User: Which surface of histone-like protein p6 from Picovirinae does this antibody Fv cover?

Target: MRKMMQREVTYTTAQLARMKMEDGQVTAEVLEPVTLIGNLSVEQAQREINKRPEFKENPAQVVGVEPNTQLYELPLDVFLEHATVKERPAAKEEVAEVQA

Starting Fv: VH: DVQLQESGPSLVKPSQTLSLTCSVTGDQNYDYDASWIRKFPGNRLEYMGYVHGYRQQMYNPSLKSRISITRDTSKNQYYLDLNSVTTEDTATYYCANFSDWYWGQGTLVTVSA VL: DIVLTQSPATLSVTPGNSVSLSCRASQSKLTPRHWYQQKSHESPRLLIKYSIIEHSGIPSRFRGRGRGTRFRLSINSVETEDFGMYFCQQERVRLWTFGGGTKLEIK

Predicted complex (target, then binder):
């Protein structure tokens, strides 16, 4: 029987756009979405986007966000060799057993 | 803001023990994990092992007979000891924290007669 | 025992062109996977975490893709500052493995 630790990772997909002036008309350029760690509001995602070098001089706007969660499995066999498992609450981590 | 800094000798003779220190600064006396990684000539990285804040150690099996990773919580320092070195242990050695992805600057250790 | 195989070992590119660096794991597990850049005389720099999540402050031209045993790092419109080594990493509980690296160099 193999023990597994699970890790839940929350991330946010941010939709990006940039306004352009072409021949006196305003158009919107849709940029590729970006993925950011955590469950972010539009405002929080905008602050993260603004840290990117390419956007400091040519800003892009976050026009929407979509949160997601990914679950990972981490084998726990390393703990059985050299350690007593301690009951500290690992934030988003959980021990699970997977039948072989 | 956490900073990690490796220190120790830059030259070690074959068959001796390589001993390095990782000093952690810039945040309170948190109970951090510390990992050791080395980069060989030719740019290959090898994960060596780590020590967890609850005195759990995990070593790369290829090094298990020769390696010891320890900590001194009062000094916020982590130590690498690698016994019986050969010229194949010549590398740049890094300490790192993978919970927050901090890396030290690295220290080159040459093993030569 | 997880082996990460990166390809190609060296990739020559003219600035402005786009590239894709490959990392293949020997086992198909849903484990955390990360990408690093290392320039000469610098420490490794995290680019992409958990296969697809862009690290704070990293230019958006760096993108992570992949599932299962195959992951890729894409660099759209390579800039001269991008040349250097790229490493993939896979983690189990308290055990990390690195790929052999890809050297990105000017053509």
């Amino acid at each position: 029987m193999r023990k597994m630790m699970q890790r839940e990772v929350t991330y946010t997909t941010a939709q990006l756009a940039r306004m352009k002036m072409e021949d006196g008309q305003v158009t919107a350029e849709v940029l590729e979405p970006v993925t950011l760690i955590g469950n972010l509001s539009v405002e929080q995602a905008q602050r993260e986007i603004n840290k990117r070098p390419e956007f400091k001089e040519n800003p892009a706007q976050v026009v929407g966000v979509e949160p997601n969660t990914q679950l990972y499995e981490l084998p726990l066999d390393v703990f059985l060799e050299h350690a007593t498992v301690k009951e500290r609450p690992a934030a988003k981590e959980e021990v699970a057993e997977v039948q072989a | 803001d956490v900073q990690l800094q490796e220190s120790g000798p830059s030259l070690v003779k074959p068959s001796q023990t390589l001993s390095l220190t990782c000093s952690v600064t810039g945040d309170q006396n948190y109970d951090y994990d510390a990992s050791w990684i080395r980069k060989f000539p030719g740019n290959r990285l090898e994960y060596m092992g780590y020590v967890h804040g609850y005195r759990q150690q995990m070593y790369n099996p290829s090094l298990k007979s020769r390696i010891s990773i320890t900590r001194d919580t009062s000094k916020n320092q982590y130590y690498l000891d690698l016994n019986s070195v050969t010229t194949e242990d010549t590398a740049t050695y890094y300490c790192a924290n993978f919970s927050d992805w901090y890396w030290g600057q690295g220290t080159l250790v040459t093993v030569s007669a | 025992d997880i082996v990460l195989t990166q390809s190609p070992a060296t990739l020559s590119v003219t600035p402005g062109n786009s590239v894709s660096l490959s990392c293949r794991a020997s086992q198909s597990k849903l484990t955390p996977r990360h990408w690093y850049q290392q320039k000469s005389h610098e420490s490794p720099r995290l680019l992409i975490k958990y296969s697809i999540i862009e690290h704070s402050g990293i230019p958006s031209r760096f993108r992570g893709r992949g599932r299962g045993t195959r992951f890729r790092l894409s660099i759209n419109s390579v800039e001269t500052e991008d040349f250097g080594m790229y490493f993939c990493q896979q983690e189990r509980v308290r055990l990390w493995t690195f790929g052999g690296g890809t050297k990105l160099e000017i053509k």

Model: Mainly the strands bearing Arg7, Tyr11, Ile37 and Tyr72, which VL covers, plus neighbouring helices and loops. VH meets the target around Val78 and Ala83. All structures and binding outcomes here come from computation, not measurement. Binder residues are marked VH or VL, unmarked residues are the target's, and numbering is sequential along each chain.

User: Would tyrosine in place of VL Pro32, with tryptophan in place of VL Tyr50, hurt the binder's grip?

Model: Yes, predicted binding weakens greatly, and no reliable pose emerges. VL Pro32 in CDR-L1 rests against Tyr72 and Leu74. VL Tyr50 in CDR-L2 lies against Arg7, Val9 and Tyr72, with a backbone hydrogen bond to Tyr72. Either larger ring could crowd this patch.

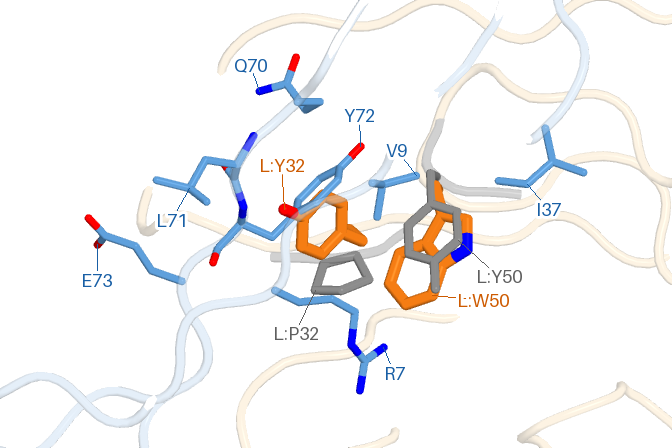
Tyrosine at VL 32 and tryptophan at VL 50, overlaid on the earlier pose near Arg7, Val9 and Tyr72, with old side chains gray, new ones orange and target residues blue. The close-ups each come from a single predicted structure, whose polar contacts are dashed; only those that persist from model to model count as bonds in the text.

User: What does phenylalanine in place of both VH Tyr54 and VL Tyr50 do to the strength of the complex?

Model: It weakens it sharply in the prediction, leaving the pose uncertain. VH Tyr54 in CDR-H2 lies against Lys86 and Arg88, and VL Tyr50 against Arg7. Both rings lose a hydroxyl that may suit these polar neighbours, though either loss could be responsible.

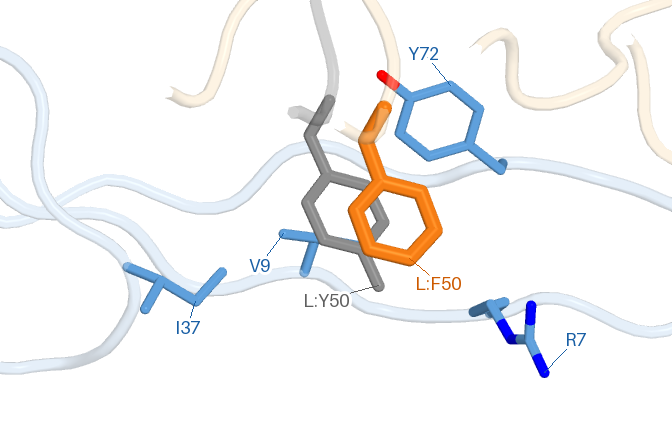
Phenylalanine at VL 50, with Arg7, Val9, Ile37 and Tyr72.

User: Suppose we have serine in place of VH Gln56 and tyrosine in place of VL Leu95. Does this become a poorer binder?

Model: No, a better one by prediction, and it becomes the current lead. VH Gln56 rests on Ala83, whereas the serine only grazes Thr84. In CDR-L3, VL Leu95 has no steady contact, but the tyrosine reaches Phe79. The pose shifts, bringing VH Met58 and VH Pro61 against Phe79 too. Covering that hydrophobic ring plausibly helps, though neither mutation is tested alone.

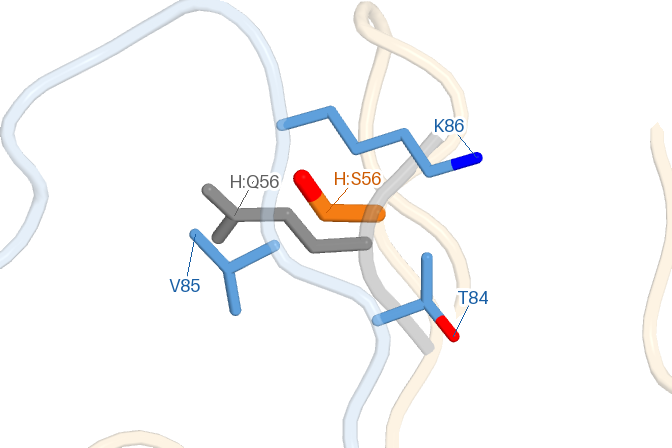
Serine at VH 56 near Thr84, Val85 and Lys86, with the old binder overlaid on the new pose.

User: Would proline in place of VL Glu54 loosen the grip?

Model: Yes, the expected loss is large. This CDR-L2 glutamate touches Val34, forms a salt bridge with Arg52 and hydrogen-bonds to Thr35, backbone to backbone. Proline, with neither a charge nor a backbone NH, only rests against Arg52. The pose moves, and VL Arg63 loses its hydrogen bond to Pro33's backbone.

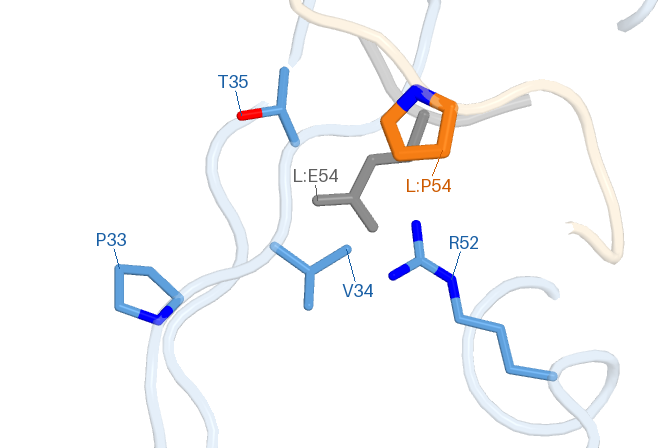
Proline at VL 54, with Val34, Thr35 and Arg52.

User: What does arginine in place of VL Pro32 do to the complex?

Model: It greatly weakens predicted binding, with no dependable pose. A long, charged side chain probably fits poorly where the compact proline meets Tyr72 and Leu74, and the loop may also miss proline's rigidity.

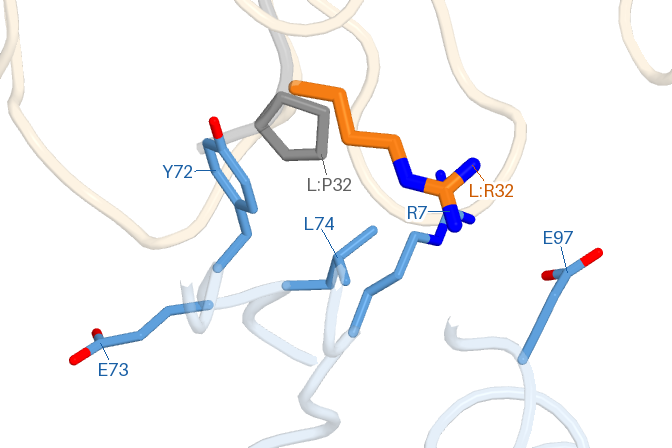
Arginine at VL 32, overlaid on the earlier pose near Arg7, Tyr72 and Leu74.

User: Suppose we put alanine in place of VL Glu54 and lysine in place of VL Ser56. Is the binder poorer?

Model: Yes, far poorer in the model, which cannot place it reliably. Alanine cannot form the salt bridge with Arg52, and lysine replaces a small hydrogen-bond partner of Glu48. Both substitutions tried at VL 54 remove its acid, suggesting that the charge matters, although here the lysine may contribute.

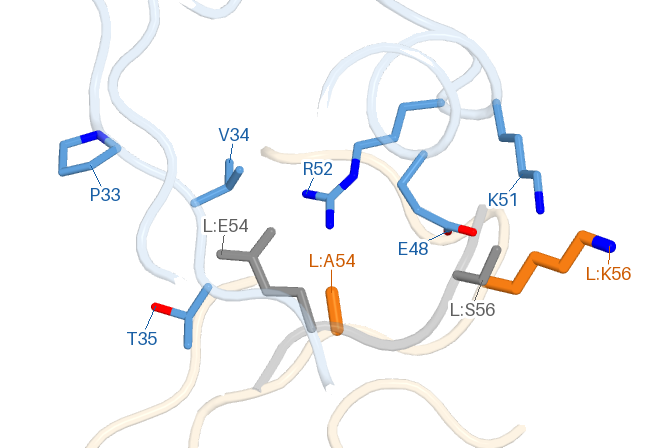
Alanine at VL 54 and lysine at VL 56, overlaid on the earlier pose near Glu48, Lys51 and Arg52.

User: Would glutamine in place of VL Ile52, with alanine in place of VL Glu91, hurt binding?

Model: Yes, severely, according to the prediction, and the pose is unresolved. VL Ile52 offers Tyr11 a hydrophobic surface, which glutamine makes polar. VL Glu91 in CDR-L3 forms a salt bridge with Arg7, which alanine cannot. Either loss could explain it.

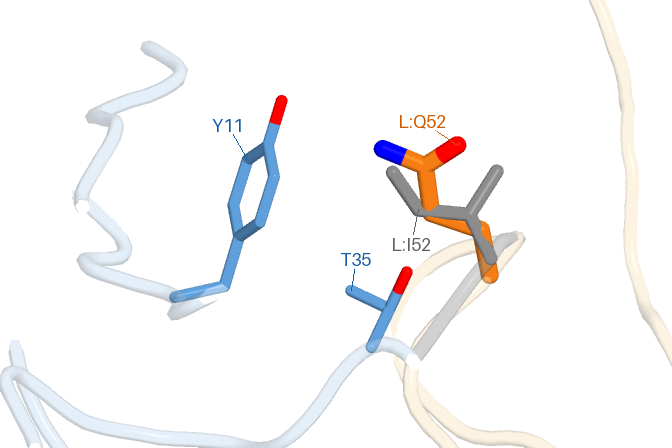
Glutamine at VL 52, overlaid on the earlier pose beside Tyr11 and Thr35.

User: What is the effect of arginine in place of VH Tyr59 and glutamate in place of VL Leu30?

Model: Much weaker computed binding, without a trustworthy pose. VH Tyr59 only brushes Phe79 and His82. VL Leu30 lies against Gln70 and Tyr72, and its backbone hydrogen-bonds to that of Glu73. An acid so near Glu73 may be repelled, but the arginine's share is unknown.

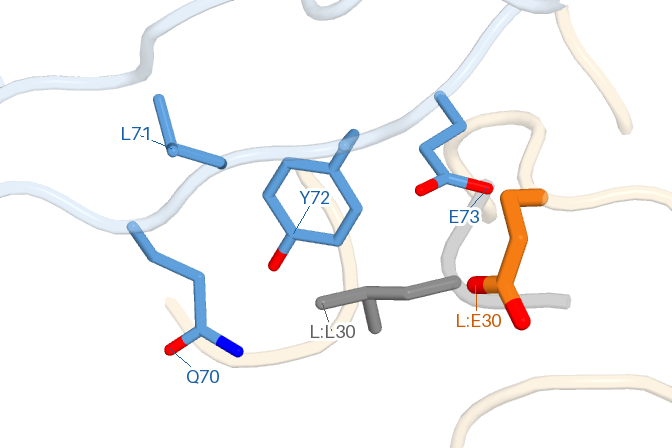
Glutamate at VL 30, with Gln70, Tyr72 and Glu73.

User: Suppose there is tyrosine in place of VL His55 and phenylalanine in place of VL Glu91. Does binding suffer?

Model: Yes, predicted binding drops steeply, and no convincing pose remains. VL His55 hardly meets Arg52, so its contacts explain little. Phenylalanine removes the charge pairing with Arg7 and adds bulk, making it the likelier cause.

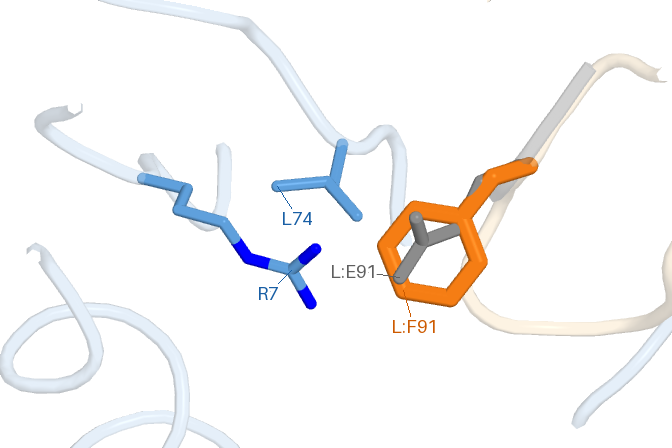
Phenylalanine at VL 91, overlaid on the earlier pose beside Arg7 and Leu74.

User: Would isoleucine in place of VH Met58, with tyrosine in place of VL Arg94, hurt the grip?

Model: No, the pair is predicted to improve it, and joins the current lead. VH Met58 touches Phe79 and Ala83, and isoleucine adds Val78 and His82. VL Arg94 has no stable partner, while tyrosine settles against Phe79. As the pose shifts, VL Val93 gains Phe79 and VL Tyr95 gains Val78, though VH Pro61 leaves Phe79 and VL Leu30 leaves Tyr72. Together, the mutations seem to enclose this hydrophobic helix better.

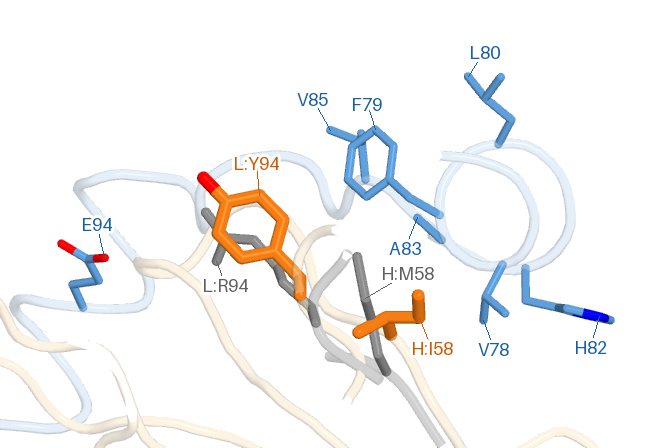
Isoleucine at VH 58 and tyrosine at VL 94, with Val78, Phe79, His82 and Ala83.

User: What do threonine in place of VH Ser56 and aspartate in place of VL Leu30 do to the complex?

Model: They weaken it greatly in the model, and the pose becomes unreliable. VH Ser56 merely skims Thr84, Val85 and Lys86. VL Leu30 holds the backbone link to Glu73, so an acid again lands near an acid. That fits the glutamate result, though both trials include another mutation.

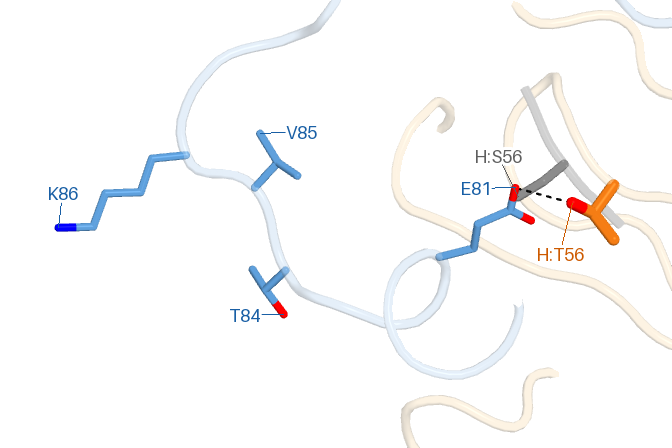
Threonine at VH 56, with Thr84, Val85 and Lys86.

User: Suppose we use tyrosine in place of VL Arg92 and phenylalanine in place of VL Tyr95. Is this a poorer binder?

Model: Yes, it is expected to be poorer, though less drastically. At VL 92, tyrosine keeps arginine's contacts with Pro75 and Val78 but loses the salt bridge to Asp77. At VL 95, either ring touches Val78. Elsewhere, VL Leu30 regains Tyr72, and VL Lys29 nears the like-charged Arg2. The missing salt bridge is a plausible cause, but is not isolated.

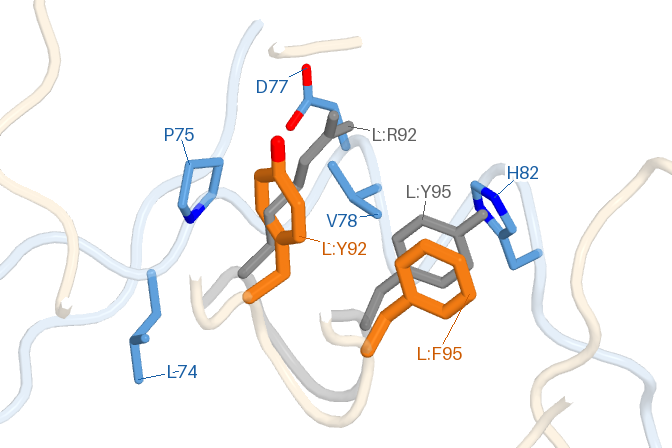
Tyrosine at VL 92 and phenylalanine at VL 95, with Pro75, Asp77 and Val78.

User: Would serine in place of VL Pro32, with phenylalanine in place of VL Ile53, weaken the hold?

Model: Yes, the predicted hold is far weaker, with no settled pose. Serine offers Tyr72 and Leu74 little hydrophobic surface, and phenylalanine may be too bulky where VL Ile53 fits against Tyr11, Leu36 and Ile37. Replacements both large and small at VL 32 accompany losses, hinting that proline's particular shape matters.

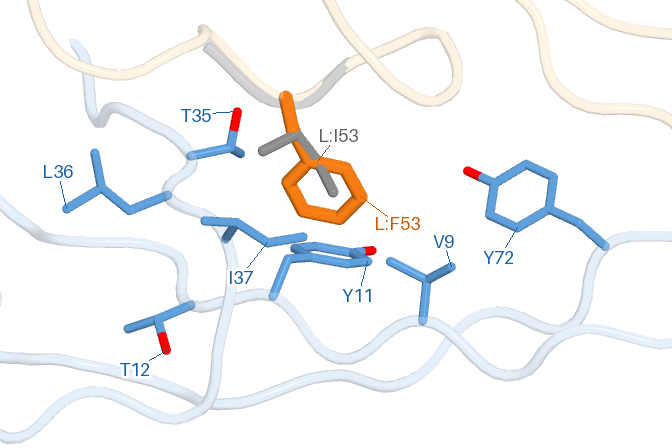
Phenylalanine at VL 53, overlaid on the earlier pose near Tyr11, Leu36 and Ile37.

User: What do lysine in place of VL Glu91 and leucine in place of VL Val93 do to binding?

Model: They cut it sharply in the prediction, leaving no credible pose. Lysine puts a positive charge where glutamate pairs with Arg7. VL Val93 nestles among Met5, Leu74, Leu76 and Phe79, with a backbone hydrogen bond to Pro75, so leucine may overfill the space. Every VL 91 variant loses the acid, though always alongside another mutation.

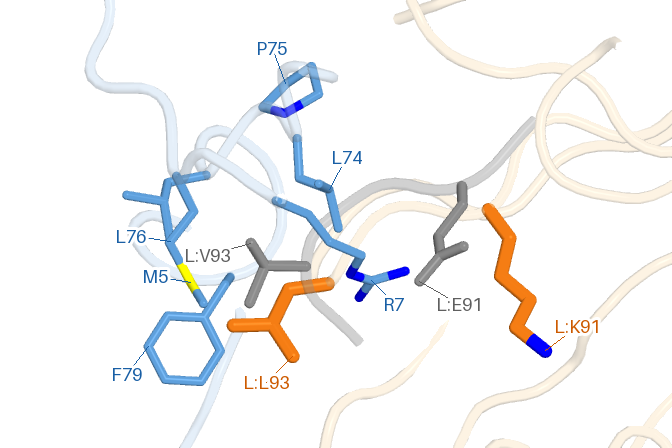
Lysine at VL 91 and leucine at VL 93, overlaid on the earlier pose near Met5, Arg7 and Leu74.

User: Suppose we have tyrosine in place of VL Lys49. Does the binder get poorer?

Model: No, it is predicted to get better, and this becomes the current lead. Both side chains at this framework position touch Ile37, while VL Arg92 loses contact with Val78. The contacts do not readily explain the gain, but an uncharged ring may suit hydrophobic Ile37 better.

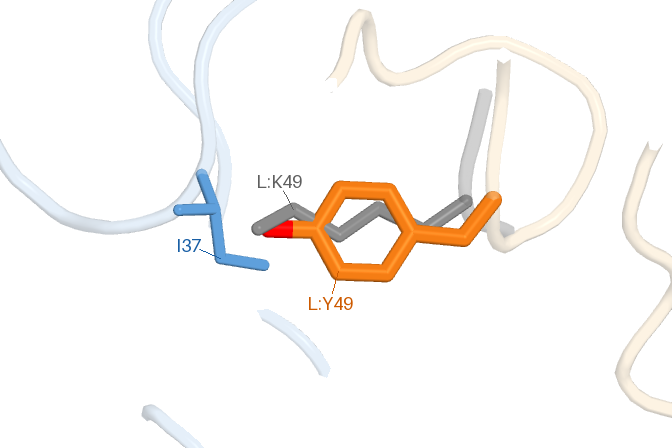
Tyrosine at VL 49, beside Ile37.

User: Which design is best overall, and what does this target want?

Model: The current lead, which carries VH Ser56, VH Ile58, VL Tyr49, VL Tyr94 and VL Tyr95. Its predicted binding is far better than the starting design's, and its interface is modelled with confidence.

Final Fv: VH: DVQLQESGPSLVKPSQTLSLTCSVTGDQNYDYDASWIRKFPGNRLEYMGYVHGYRSQIYNPSLKSRISITRDTSKNQYYLDLNSVTTEDTATYYCANFSDWYWGQGTLVTVSA VL: DIVLTQSPATLSVTPGNSVSLSCRASQSKLTPRHWYQQKSHESPRLLIYYSIIEHSGIPSRFRGRGRGTRFRLSINSVETEDFGMYFCQQERVYYWTFGGGTKLEIK

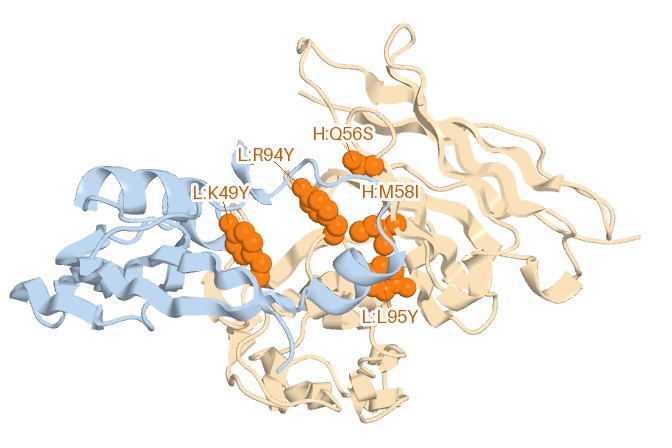
The whole final complex, with the target pale blue, the binder pale orange and side chains that differ from the start as orange spheres.

On the strands, the predictions favor keeping close-fitting side chains: VL Pro32 and VL Tyr50 against Tyr72, VL Ile52 and VL Ile53 against Tyr11, and VL Val93 against Leu74. They favor complementary charges, with VL Glu54 facing Arg52, VL Glu91 facing Arg7 and VL Arg92 facing Asp77, along with backbone hydrogen bonds to Thr35, Glu73 and Pro75. The gains accompany hydrophobic or aromatic cover for Val78 and Phe79, from VH Ile58, VL Tyr94 and VL Tyr95, and for Ile37, from VL Tyr49.

The predictions argue against proline at VL 54 and arginine at VL 32. Less certainly, since the evidence comes from paired mutations, they disfavor acids at VL 30, broken salt bridges and extra bulk at VL 50, VL 53 or VL 93.